User: How does this nanobody sit on its target, stage III sporulation protein D from an Acholeplasmataceae bacterium?
Target: MDYDIRLRVLKAAEIFLSDKSTVRGVAKQVDCSKSTVHKDLTERLPLLNQNLFLEVRNLLEYNKSIRHIRGGEATRRKFIRERQEKAE
Starting design: QVQLQESGGGLVQAGGSLRLSCTASGRTDNTLGMGWFRQAPGKEREFVATVRQINGITDYADSVKGRFTISRDNAKNTVYLQMNSLKPEDTAVYYCAAINLASPLGSDYEVYWGQGTQVTVSS

Model: All structures and binding effects here are computed, not measured. Numbering runs sequentially along each chain. The binder's L32, T50, R52 and I99 gather around the target's helical Y62. Binder F37, V111 and W113 cover target I69, while binder D59 forms salt bridges with target K20 and R70.

User: How does the binder fare with L to A at position 32 and Y to W at 109?

Model: Far worse than the start, in prediction. L32 rests against target N58, E61 and Y62, and Y109 hydrogen-bonds to target H68. No reliable pose emerges, so blaming the lost bulk or hydroxyl is inference.

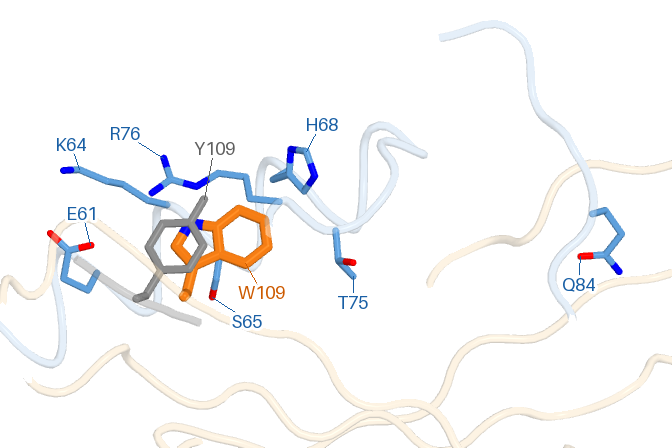
Y to W at 109 near target S65 and H68, with the old side chain gray, the new orange and the target blue. Dashes in these pictures mark polar contacts in a single prediction; the text counts only contacts that most of the models share.

User: Do I to V at 99 and V to S at 111 sacrifice binding strength?

Model: Yes, predicted strength falls. V99 keeps target S65 and I69 but loses Y62 and I66, while S111 still meets I69. Reduced hydrophobic cover may be the cost.

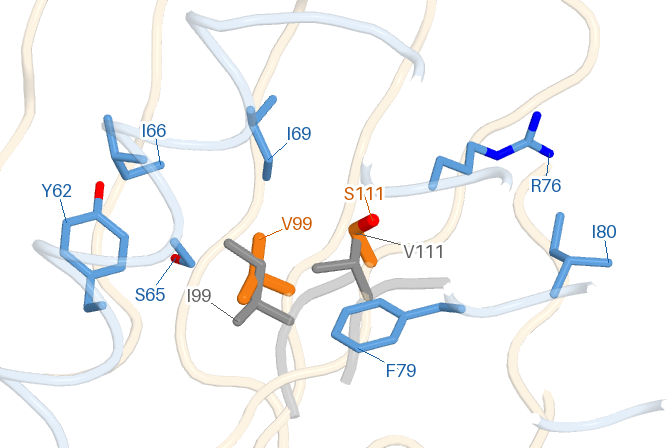
I to V at 99 and V to S at 111, near target I66 and I69.

User: Do R to K at 52 and E to Q at 110 make the binder less effective?

Model: Yes, as modelled. Lysine still lies against target L59 and Y62 but drops arginine's hydrogen bond to the target's S18 backbone. Position 110 makes no lasting contact either way.

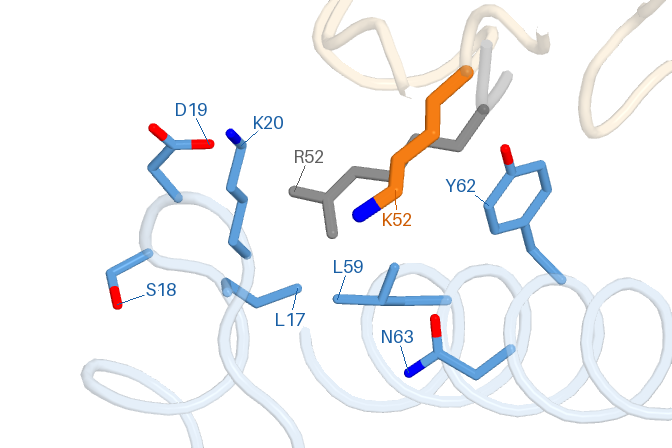
R to K at 52, near target S18, L59 and Y62.

User: Any penalty from N to I at 55 and L to F at 101?

Model: Yes, a large predicted one. Isoleucine's side chain cannot replace N55's hydrogen bond to the target's L17 backbone, and phenylalanine changes the shape beside target R57. The new contacts are uncertain.

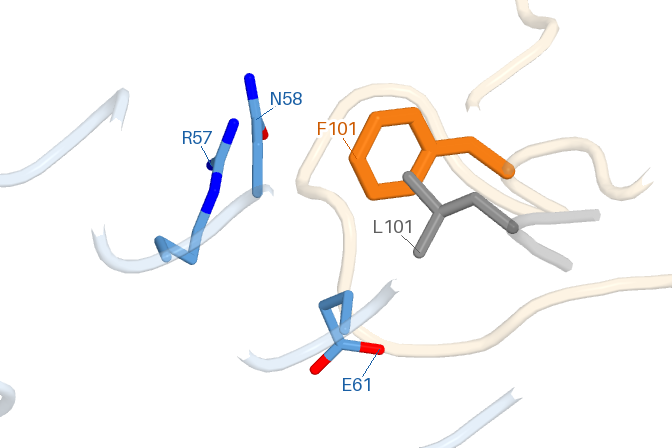
L to F at 101, near target R57, N58 and E61.

User: How do N to G at 30 and P to L at 104 compare?

Model: About equally in prediction, so the starting design stays. Position 30 has no stable contact. P104's backbone hydrogen bond to target R57 gives way to a glancing touch, suggesting it is dispensable.

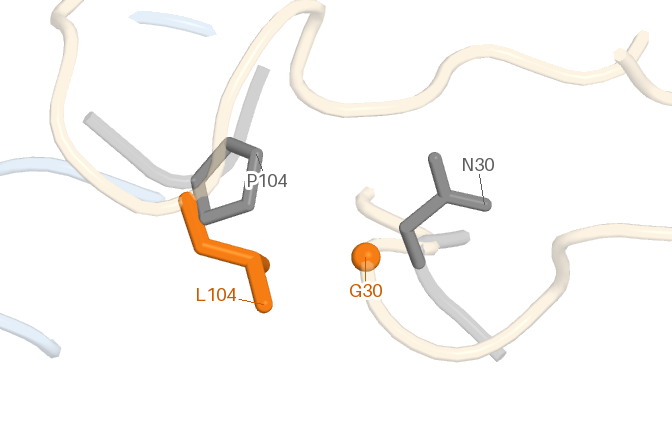
N to G at 30 and P to L at 104, with no target residue close enough to draw.

User: Do L to P at 32 and I to V at 99 cost strength?

Model: Yes, computed binding weakens. The binder shifts, P32 loses target E61, and V99 retains only target S65. Both smaller residues seem to cover the helix less well.

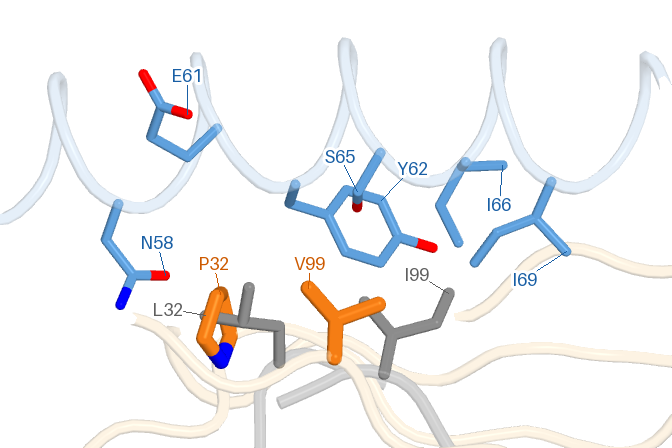
L to P at 32 and I to V at 99, near target Y62 and S65.

User: Is binding less effective with L to Y at 101 and D to P at 108?

Model: Much less, by prediction, with no dependable placement. L101 originally meets target R57, and D108 grazes target E61. Tyrosine may fit poorly, or proline may distort CDR3.

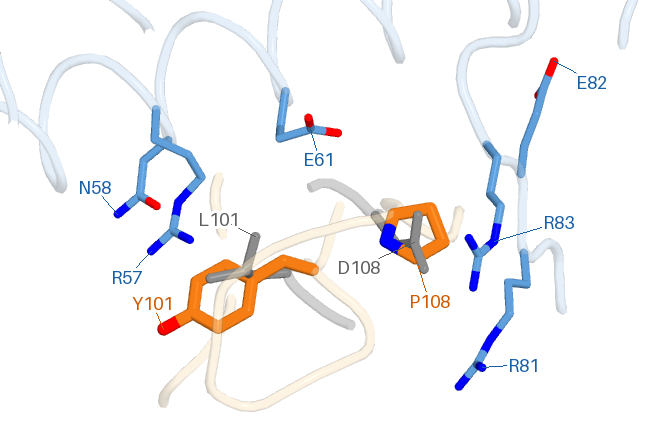
L to Y at 101 and D to P at 108, overlaid on the earlier pose near target R57 and E61.

User: Any penalty from G to D at 33 and I to H at 99?

Model: A heavy one is predicted, and the pose is unresolved. G33 skims target Y62, and I99 lies against Y62, I66 and I69, a hydrophobic patch that may disfavor polar newcomers.

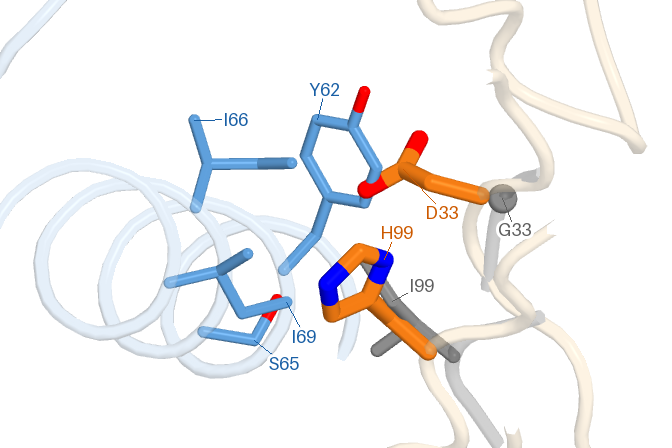
G to D at 33 and I to H at 99, overlaid on the earlier pose near target Y62 and I66.

User: How do R to A at 52 and E to K at 110 fare?

Model: Better in prediction, making this the best design so far, and both carry forward. A52 gives up target S18 and L59 but touches Y62 and hydrogen-bonds to it through the backbone. The binder shifts, bringing its I54, N55 and L101 against target E55, L59 and E61 respectively, while I99 loosens. K110 has no steady partner, so removing arginine's bulk plausibly allows the reseating, though neither mutation is isolated.

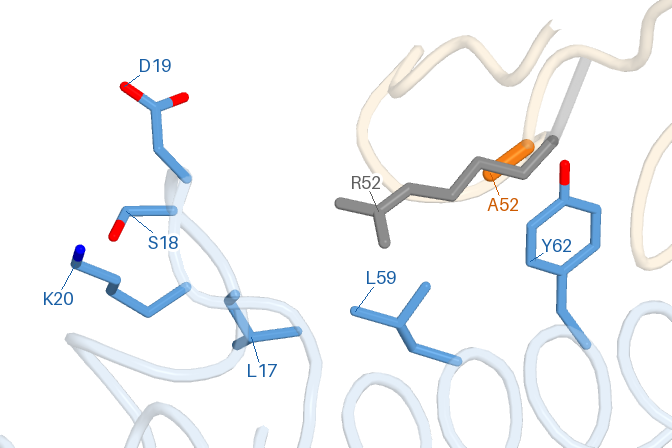
R to A at 52, near target S18, L59 and Y62.

User: On that design, do A to G at 102 and S to N at 107 sacrifice strength?

Model: No, predicted strength is roughly preserved, but neither is kept. Position 102 stays unengaged, while 107 trades a backbone hydrogen bond with target K64 for faint contact with E61 and K64.

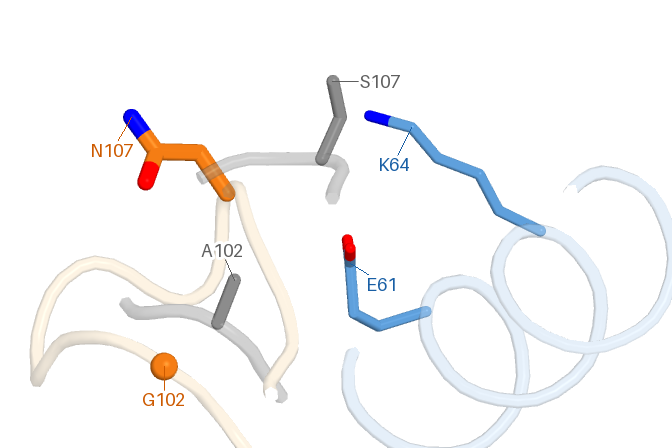
A to G at 102 and S to N at 107, with target E61 and K64.

User: Do A to N at 52 and I to N at 99 reduce effectiveness?

Model: Yes, sharply, as modelled. A52 sits against target Y62, while I99 now only brushes target S65, I66 and I69. Amides may be costly to bury there, but no trustworthy pose shows this.

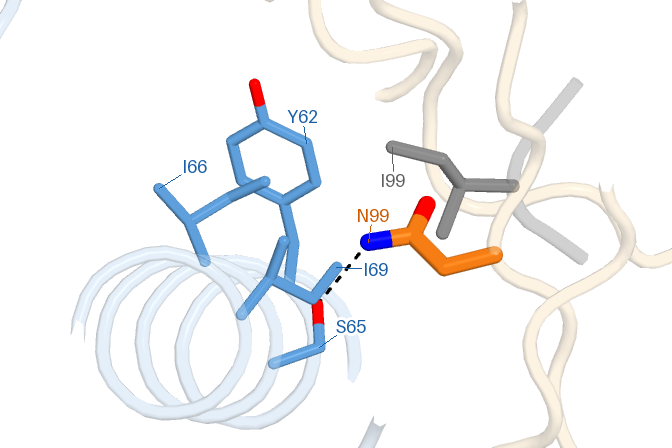
I to N at 99, near target S65, I66 and I69.

User: Any penalty from L to Y at 32 and I to H at 54?

Model: Yes, a large computed penalty, with placement uncertain. L32 nestles against target N58, E61 and Y62, and I54 against target E55. Rings may crowd these sites.

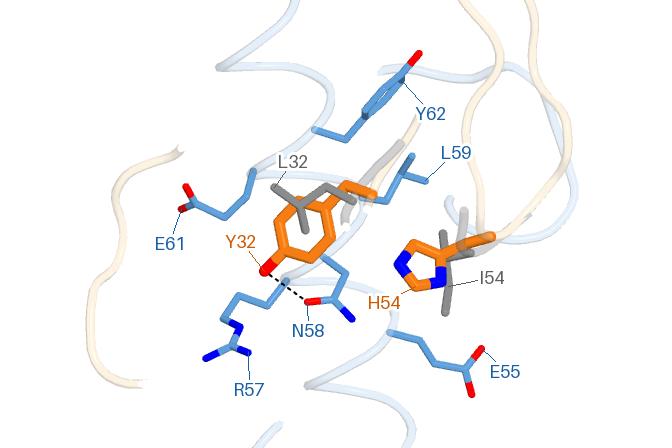
L to Y at 32 and I to H at 54, near target E55 and Y62.

User: How do L to I at 32 and L to W at 101 compare with the best design so far?

Model: They are predicted to do better, and both carry forward. I32 keeps target E61 and Y62 but releases N58. Where L101 meets only target E61, tryptophan's broad ring spans R57, N58 and E61. Binder T31 gains a backbone hydrogen bond to target N58, and binder D59 swaps its salt bridge with target R70 for a hydrogen bond to Y62. Wider helix coverage may explain the pair's gain.

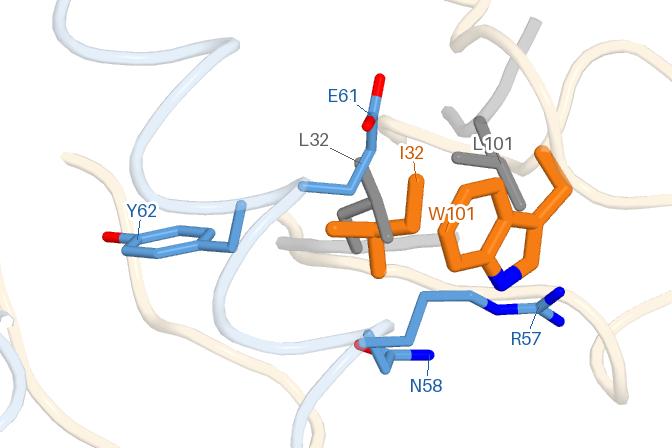
L to I at 32 and L to W at 101, near target R57, N58, E61 and Y62.

User: Do I to L at 32 and D to V at 108 give up strength?

Model: Yes, a great deal in prediction. L32 regains target N58, but binder T31 loses its bond there. Valine removes a like-charge approach to target E61, which ought to help, so the contacts do not fully explain the drop.

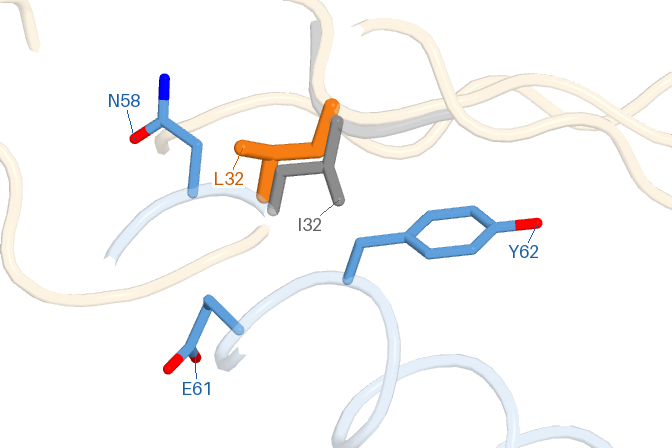
I to L at 32 near target N58 and Y62, with the old binder overlaid on the new pose.

User: Is the binder less effective with T to V at 31 and I to V at 32?

Model: Yes, as computed. V31 keeps the backbone bond to target N58, and V32 adds contact there, but the binder shifts and its W101 loses N58, which may outweigh that.

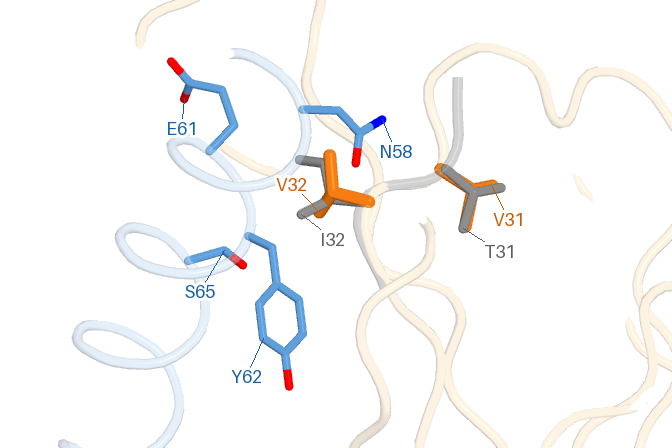
T to V at 31 and I to V at 32 near target N58, with the old binder overlaid on the new pose.

User: Any penalty from V to P at 51 and I to E at 99?

Model: A severe one is expected, with no clear pose. V51 only grazes target Y62, and I99 target S65 and I66. Proline may disrupt the backbone, or glutamate may bury a charge.

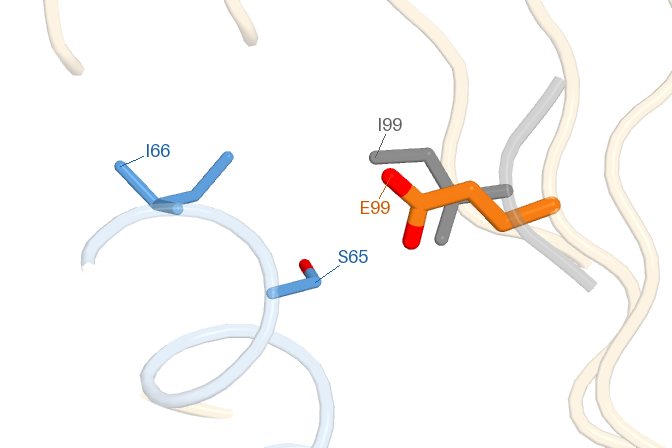
I to E at 99, overlaid on the earlier pose near target S65 and I66.

User: How do A to R at 52 and W to L at 101 fare?

Model: Far worse in prediction. Arginine adds target L59 and a hydrogen bond to the D19 backbone, but L101 loses target N58, as does binder T31. Extra hydrogen bonding at one spot apparently cannot offset a poorer overall fit.

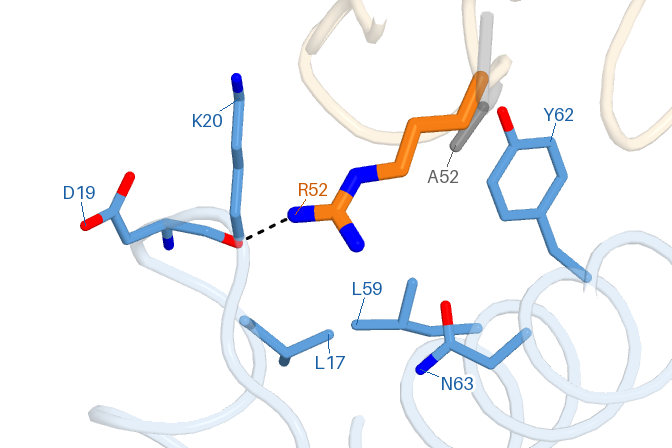
A to R at 52, near target D19, L59 and Y62.

User: Do G to M at 33 and I to A at 54 sacrifice strength?

Model: Yes, predicted strength falls steeply, leaving the pose uncertain. Methionine may crowd target Y62, which glycine just skims, while alanine probably cannot match I54's reach to target E55 and N58.

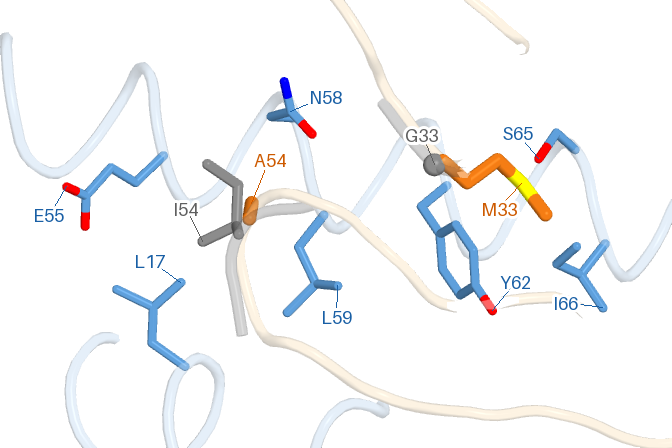
G to M at 33 and I to A at 54, overlaid on the earlier pose near target E55 and Y62.

User: Which design is best overall?

Model: The one carrying I32, A52, W101 and K110. It is predicted to bind far better than the start, with moderate confidence in its interface.
Final design: QVQLQESGGGLVQAGGSLRLSCTASGRTDNTIGMGWFRQAPGKEREFVATVAQINGITDYADSVKGRFTISRDNAKNTVYLQMNSLKPEDTAVYYCAAINWASPLGSDYKVYWGQGTQVTVSS

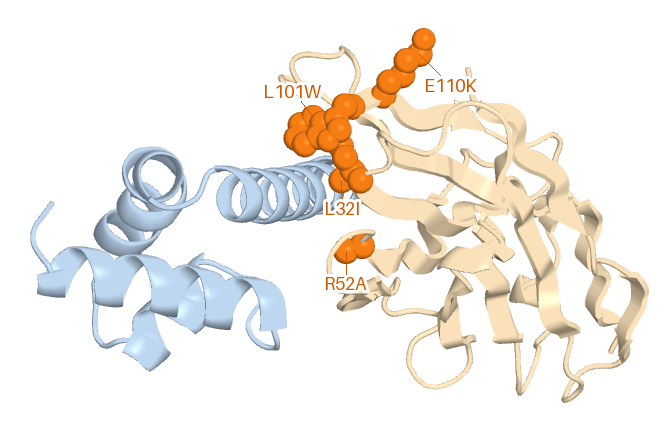
The final complex, target pale blue and binder pale orange, with mutated side chains as orange spheres.

User: What does this target want from a binder?

Model: The predictions favor close coverage of the target helix from E55 to R70. On the binder, that means branched I32 and small A52 beside target Y62, broad W101 across target R57, N58 and E61, and aliphatic I54 against target E55 and N58. Binder F37 and F47 cover target I69, while binder T31, T50, N55, D59 and Y109 supply hydrogen bonds.

Because mutations come in pairs, individual preferences remain inferences. The predictions favor keeping G33 and I99, and avoiding polar residues at 99, proline at 51 or 108, and smaller or aromatic residues at 32.